The target is an AraC-like DNA-binding protein from Microbulbifer hydrolyticus, possibly just one domain of it: MIIDFAKNFDYDVIRNYMHDNIEHACDLLDCTDLSVGEIAFQLGYDDPLYFSRVFKRVIGLSPSSYRDSAYQ

The starting design is a minibinder of 91 residues: SEVVEELAYAHELEDGSTIIVAIDLLRKEDGSILPVVNLILYISANGVKMYKPPGDVEATETKVRVKVNINGREIILIVNIPEETVERAKQ

Structure prediction before any mutation:
Amino acid sequence: MIIDFAKNFDYDVIRNYMHDNIEHACDLLDCTDLSVGEIAFQLGYDDPLYFSRVFKRVIGLSPSSYRDSAYQ
Amino acid sequence: SEVVEELAYAHELEDGSTIIVAIDLLRKEDGSILPVVNLILYISANGVKMYKPPGDVEATETKVRVKVNINGREIILIVNIPEETVERAKQ
Repeated sequence: MIIDFAKNFDYDVIRNYMHDNIEHACDLLDCTDLSVGEIAFQLGYDDPLYFSRVFKRVIGLSPSSYRDSAYQ
Repeated sequence: SEVVEELAYAHELEDGSTIIVAIDLLRKEDGSILPVVNLILYISANGVKMYKPPGDVEATETKVRVKVNINGREIILIVNIPEETVERAKQ
């Protein structure tokens, strides 16, 4: 299948969605014992390594480092 | 190289789902523009999935061709960037 894109879309909508998606990931990391892989799949990522890269880009830490930085 | 423009394009499939491609325009040291795929979103009745484009990405200043696997199906995505958008990115 080949898809030829022609319709513009608002990049700010994507940016806001991704920010909210990653904030949800932080909540799950803080409040559950779900693995990074389980969180990634729950949030719509097929690839946990890709999820970790997106998370680090937004938060500045990998998901596992983020969880480890929490003292609770 | 620096990101000088952030673009997005959408395509609605026959089943009502939507694919969105987010593209960064990088200005290279020689002043030419390199489009880079940042993110691929697939929006359906079942929610939103996020894909990184694996494999071959072929680009000119005005065209990007990327191969992605969505729901087990290999799809070729082609994005055409208007020439005026590219020229603006060079300014």

The site has two parts. The target's N-terminal stretch, M1 to F9, lies extended and pairs through its backbone with binder strands 1 and 7. Beyond it, target residues Y11, I14, Y17, M18, Y45 and Y50 offer a largely hydrophobic surface to the binder's sheet, with charged R15, D46 and D47 nearby.

Every structure and binding outcome here is a computer prediction, and none has been measured. A script chooses the mutations and builds each variant on the running best, which at first is the starting design.

## Asparagine at 74

Is E74N an upgrade over the running best? No, for predicted binding it is a sideways move. Binder E74, on strand 7, only grazes target M1, and asparagine does the same. Its negative charge seems to matter little so far out on the rim. The starting design remains the running best.

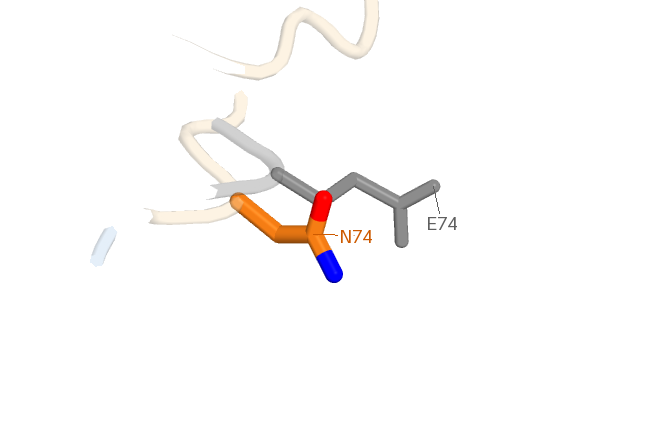
E74N, with no target residue near enough to draw; close-ups show the old side chain in gray, the new one in orange and any target residues in blue. In every panel, a dashed line is a polar contact in that particular model; the description keeps to bonds found in a majority of the models.

## Arginine at 6

Is binding gained or reduced with E6R? Neither; it is predicted to be about unchanged. Binder E6, on strand 1, rests against target Y11 and forms a salt bridge with R15. Arginine keeps the Y11 contact but loses the bridge, and binder D24 loses its hydrogen bond to Y11. These polar links may be worth little, since water competes for such groups. E6 stays.

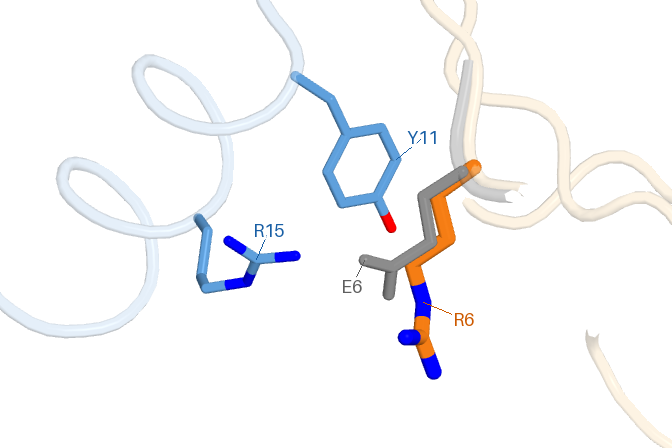
E6R beside target Y11 and R15.

## Valine at 39

What should we expect L39V to do to binding? It is expected to enhance it. Binder L39, on strand 3, presses against target M18 and Y50, whereas the shorter valine only brushes those residues and I14. Meanwhile, binder A22 gains contact with target I14. Valine suits a β-strand, and its smaller bulk may let the neighboring sheet settle closer to the target. L39V joins the running best.

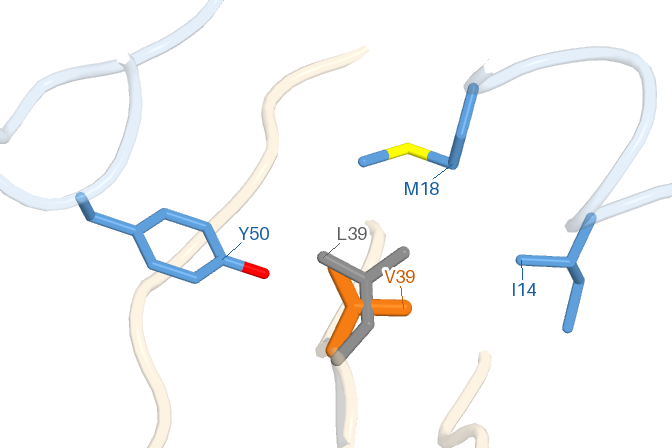
L39V with target I14, M18 and Y50.

## Leucine at 20

True or false: the I20L variant binds less tightly than the running best. False; predicted binding is roughly equal. Either side chain, projecting from binder strand 2, nestles against target F9 and I14. Elsewhere, binder N38 gains a hydrogen bond to target R57 and V39 meets target M18, while binder M50 loses contact with target Y17. The patch apparently accepts either hydrophobic shape, and I20 is retained.

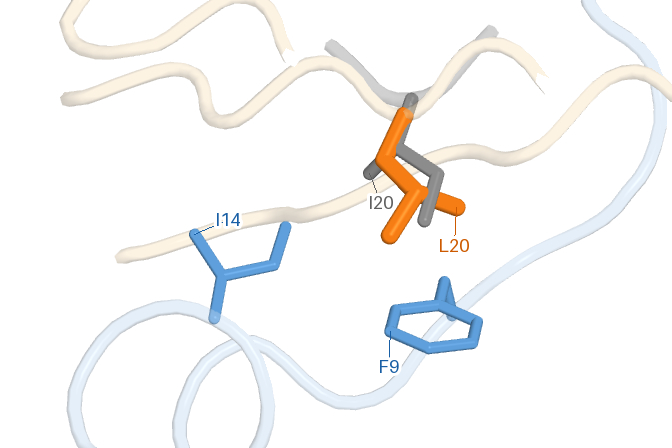
I20L against target F9 and I14.

## Arginine at 8, isoleucine at 52

Would A8R together with K52I hurt the binder's grip? Yes, predicted binding is far weaker. In the running best, binder A8 on strand 1 pairs with the backbone of target F9 and tucks against F9 and Y11. Binder K52, in a loop, touches target Y50 and forms a salt bridge with D47.

The variant has no reliably modelled bound arrangement, so we cannot read its new contacts. A long, charged arginine could crowd the space that alanine occupies, but the two mutations come together and neither can be singled out. Both are discarded.

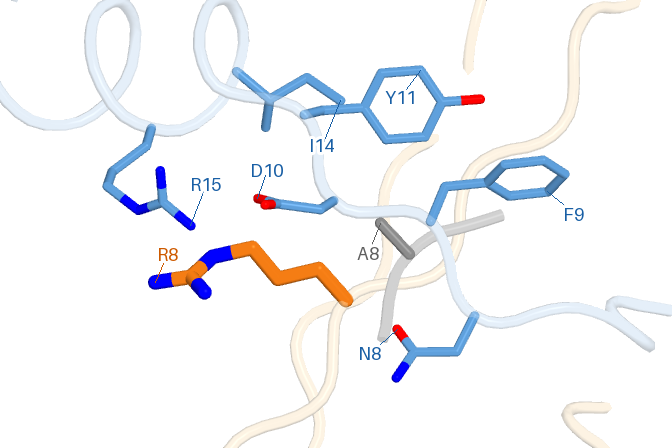
A8R, shown with target N8, F9, D10, Y11, I14 and R15.

## Aspartate at 74

Does E74D improve on the running best? No, the prediction puts them about level. Aspartate keeps the charge on a shorter side chain and still only skims target M1. Together with the asparagine result, this suggests that the target asks little of this binder position. E74 remains.

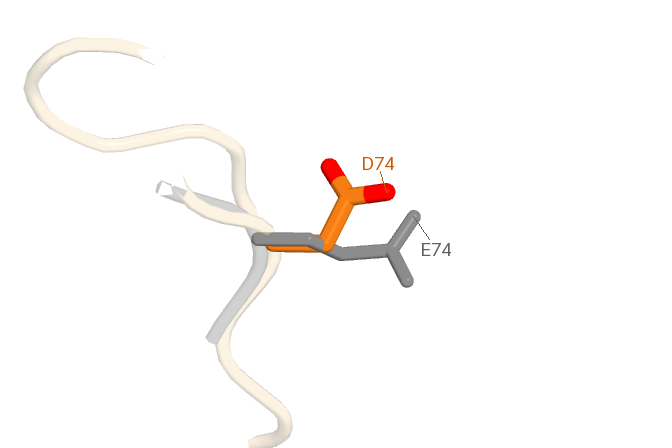
E74D, with no target residue close enough to appear.

## Isoleucine at 50

Do we gain or lose binding with M50I? We gain it, according to the prediction. Binder M50, on strand 4, lies against target Y17, M18, G44 and Y45, and makes a backbone hydrogen bond with G44. Isoleucine gives up the packing on G44 but preserves that bond and the other contacts, and binder V39 now settles against target M18. A stiffer, strand-favoring side chain may fill this hydrophobic patch with less freedom to lose on binding. M50I is carried forward alongside L39V.

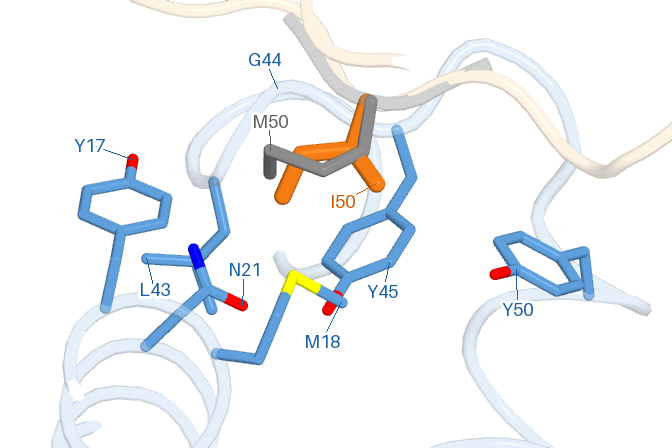
M50I among target residues including Y17, M18, G44 and Y45.

## Aspartate at 22

In brief, what is the expected effect of A22D? It is expected to diminish binding greatly. Binder A22, on strand 2, sits against target Y11 and I14. Aspartate still touches both, but the surroundings suffer: binder A8 and D24 lose their interactions with target Y11, and V39 loses its packing on target M18. A carboxylate pushed against nonpolar side chains probably pays heavily for shedding water, and its extra bulk may disturb the fit. Alanine stays.

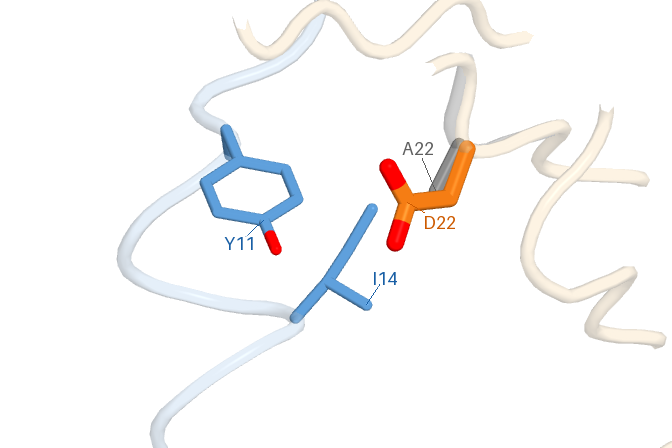
A22D next to target Y11 and I14.

## Valine at 77

True or false: L77V loosens binding. False; the modelled strength is much the same. Binder L77, on strand 7, contacts target I3 and F5, while valine reaches only F5. The side-chain contact with I3 therefore looks dispensable, perhaps because this strand also holds the target through its backbone. The running best keeps L77.

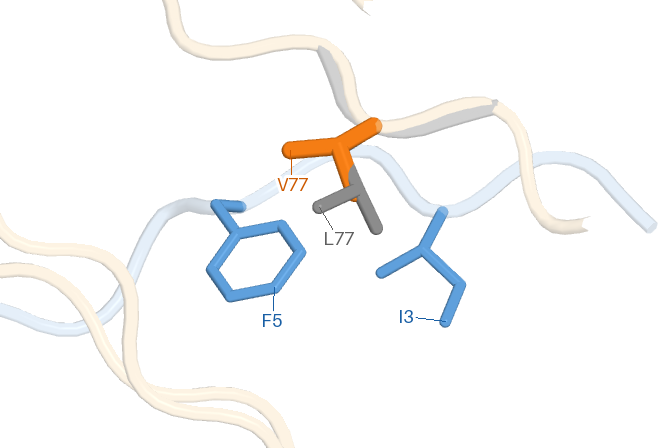
L77V beside target I3 and F5.

## Glutamate at 23, valine at 50

Would I23E with I50V cost the binder some of its hold? Yes, the pair is predicted to weaken binding. Binder position 23, on strand 2, has only marginal contact with target Y11 before and after. At binder position 50, valine retains target M18, Y45 and the backbone bond to G44, but no longer reaches Y17. That lost packing is a plausible cause, though glutamate might also unsettle the binder's own sheet, and this variant cannot separate the two. Neither mutation is kept.

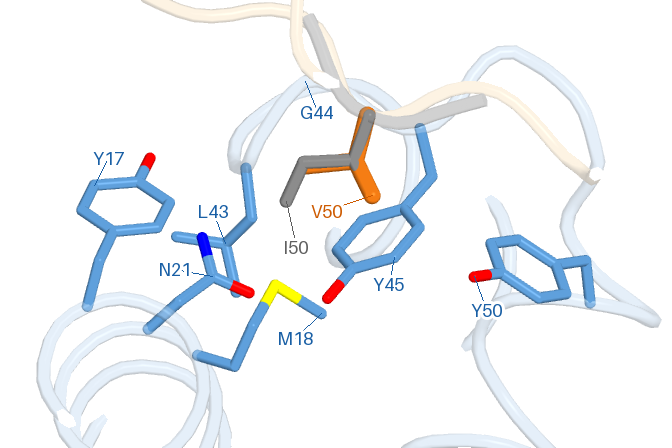
I50V with surrounding target residues, including Y17, M18, G44 and Y45.

## Arginine at 6, revisited

Is E6R an upgrade now that the running best carries V39 and I50? No, it is again a sideways move in predicted binding. Arginine stays against target Y11 and forfeits the salt bridge to R15, and this time binder V39 slips away from target M18. Reversing the charge has had little effect in either background, so the bridge appears optional. E6 is left in place.

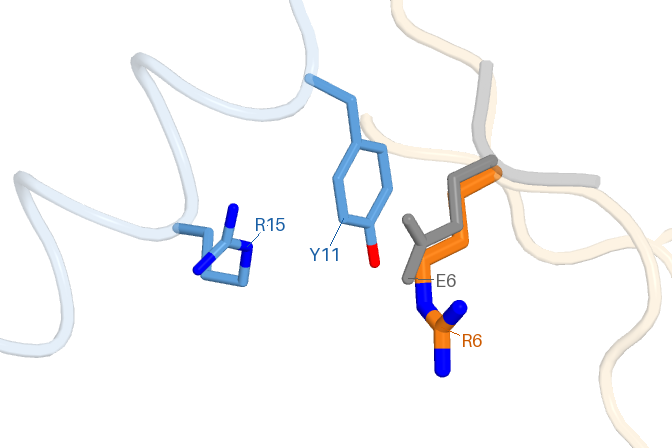
E6R in the updated binder, with target Y11 and R15.

## Proline at 8

Does binding rise or fall with A8P? It is predicted to fall. Proline touches target F9, D10 and Y11, but it has no backbone NH to donate, and the hydrogen bond that alanine made with F9 disappears. Further along strand 1, binder A10 loses its backbone bond to target K7 and its contact with F9, and H11 leaves target F5.

Binder V39 gains packing on target I14, and I50 gains a backbone bond to target D46, but these do not compensate. The likely problem is that proline disrupts the pairing between the two chains. A8 is retained.

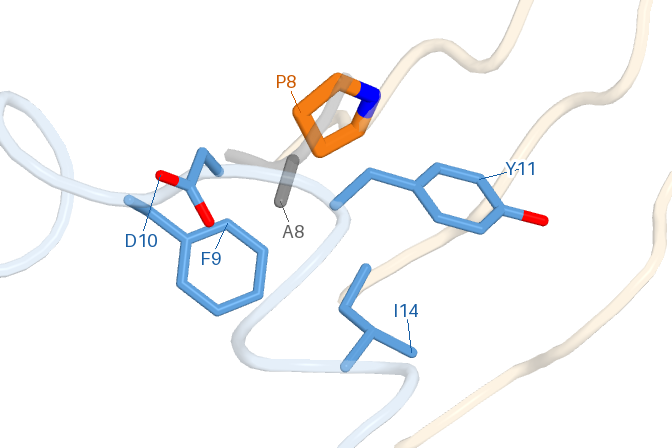
A8P with target F9, D10, Y11 and I14.

## Glutamine at 49

What effect should K49Q have on binding? It is expected to have essentially none. Binder K49, on strand 4, is only just in touch with target G44, as is glutamine. Although it neighbors I50 in the sequence, successive side chains on a strand point to opposite faces, which may explain why its charge matters so little. K49 stays.

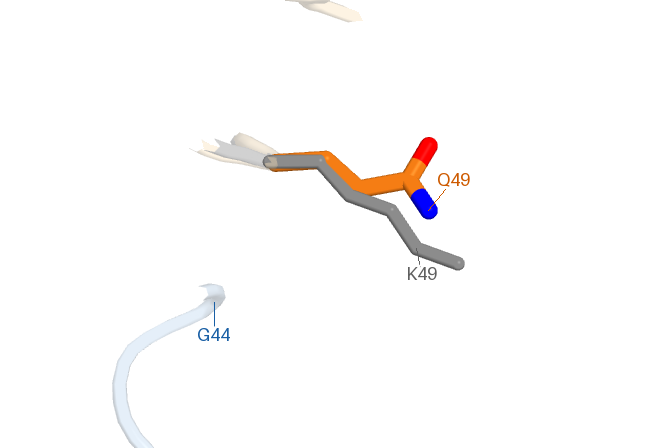
K49Q near target G44.

## Aspartate at 19, proline at 52

True or false: the variant with I19D and K52P binds less tightly than the running best. False; it is predicted to bind more tightly. On strand 2, binder D19 touches target F5 as isoleucine did. In the loop, proline keeps the contact with target Y50 and gives up lysine's salt bridge to D47, but it also removes a positive charge that sat close to target R53.

Elsewhere, binder E12 meets target K7 and I75 meets target F5, while binder V39, Y51 and L77 lose contact with target M18, D46 and I3, respectively. Relieved repulsion, a stiffer loop or a shifted fit along the target's N-terminal stretch could each contribute. The credit belongs to the pair, and both mutations enter the running best.

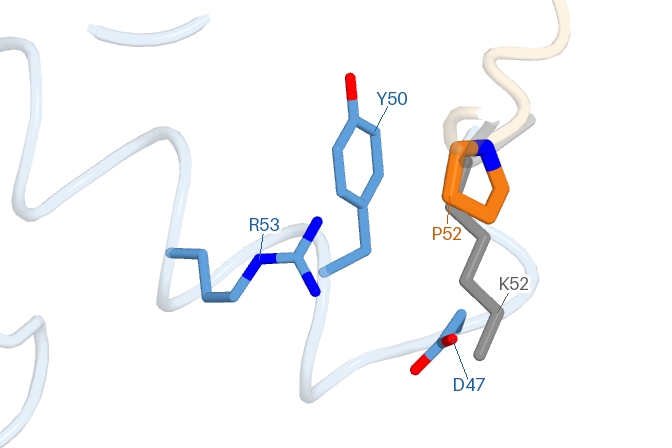
K52P with target D47, Y50 and R53.

## Lysine at 50

Would I50K harm the binder's grip? Yes, the model has it weakening. Lysine keeps isoleucine's contacts with target Y17, M18 and Y45 and the backbone bond to G44. It even adds hydrogen bonds to target Y17 and the backbone of L43. Those bonds probably fail to repay the cost of placing a flexible, charged side chain in a hydrophobic patch. I50 is kept.

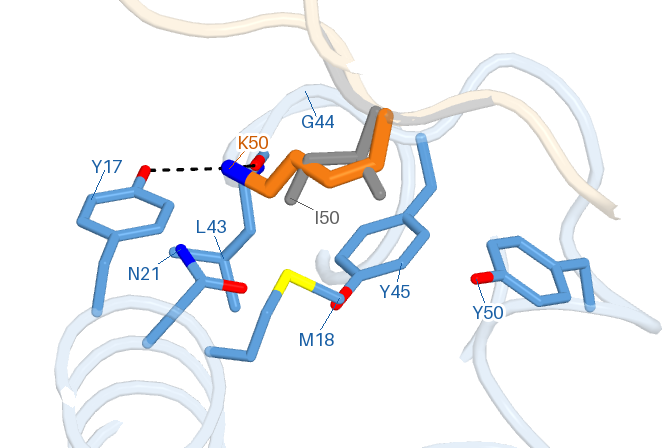
I50K among target residues including Y17, M18, L43, G44 and Y45.

## Isoleucine at 48

Is V48I a step up from the running best? No, predicted binding stays about where it was. Binder V48, on strand 4, leans on target Y17, and isoleucine does likewise without finding a new partner. Valine seems to be large enough for this contact, and it remains.

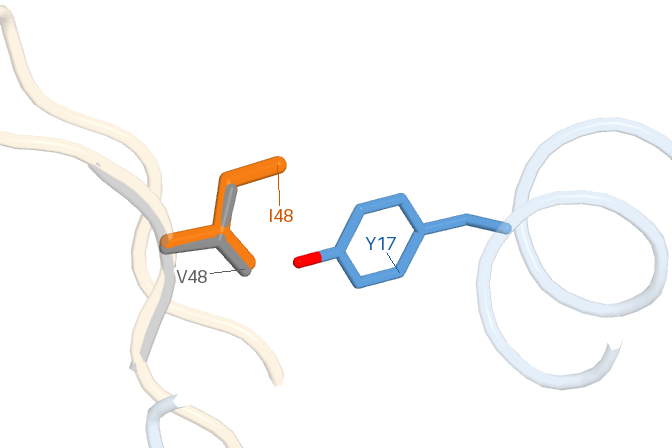
V48I against target Y17.

## Leucine at 20, revisited

Is binding gained or reduced when I20L is made in the current running best? Neither; the prediction hardly moves. Leucine again takes over isoleucine's contacts with target F9 and I14, and binder V39 regains target M18. That V39 contact comes and goes without tracking the outcomes, so it is a poor guide on its own. I20 stays.

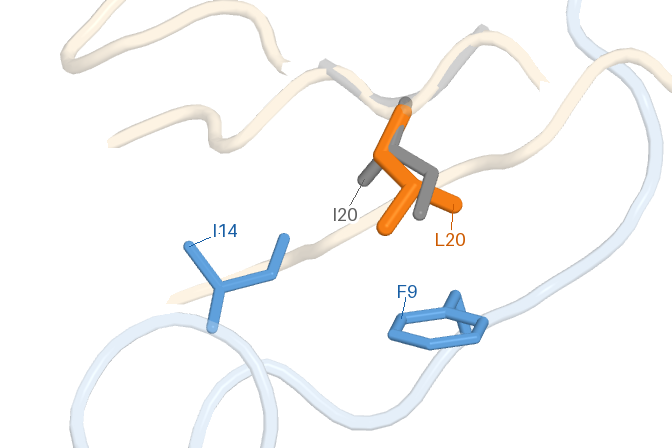
I20L in the updated binder, with target F9 and I14.

## Leucine at 76

What do we expect from I76L? We expect no appreciable effect on binding. Binder I76, on strand 7, makes backbone hydrogen bonds with target M1 and I3 and lays its side chain against I2. Leucine preserves all of this, as we might anticipate where the main chain does much of the holding. The mutation is not adopted.

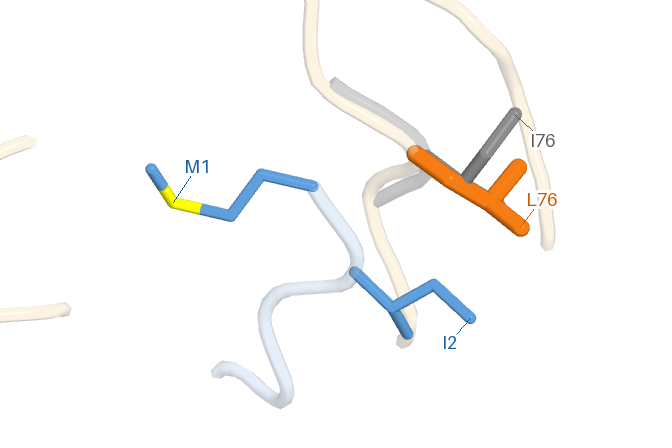
I76L alongside target M1 and I2.

## What this target wants

The overall best design carries I19D, L39V, M50I and K52P. Its interface is modelled with confidence, and it is predicted to bind far better than the starting design.

Its sequence is: SEVVEELAYAHELEDGSTDIVAIDLLRKEDGSILPVVNVILYISANGVKIYPPPGDVEATETKVRVKVNINGREIILIVNIPEETVERAKQ

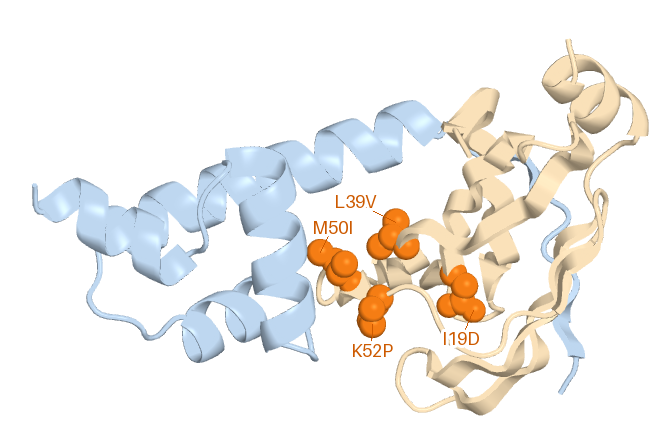
The final complex, with the target in pale blue, the binder in pale orange and the side chains that differ from the start as orange spheres.

The predictions favor intact backbone pairing with the target's N-terminal stretch, through binder A8 and A10 on strand 1 and I76 and I78 on strand 7. Around it, binder Y9, H11, V21, I75 and L77 gather on target F5, and binder E12 forms a salt bridge with target K7, though most of these positions go untested.

On the hydrophobic surface, they favor compact, nonpolar binder side chains: alanine at 8 and 22 beside target Y11, isoleucine or leucine at 20 against target F9 and I14, valine over leucine at 39, and isoleucine at 50 against target Y17, M18 and Y45. Binder D19 and P52 are favored as a pair. Positions 6, 49 and 74 tolerate the charge changes tried, and 48, 76 and 77 accept similar hydrophobic residues.

The predictions argue against proline in the paired strand at binder position 8, aspartate at 22 and lysine at 50, and against the combinations A8R with K52I and I23E with I50V. Above all, they favor preserving the strand pairing and a close nonpolar fit over adding polar contacts within the hydrophobic surface.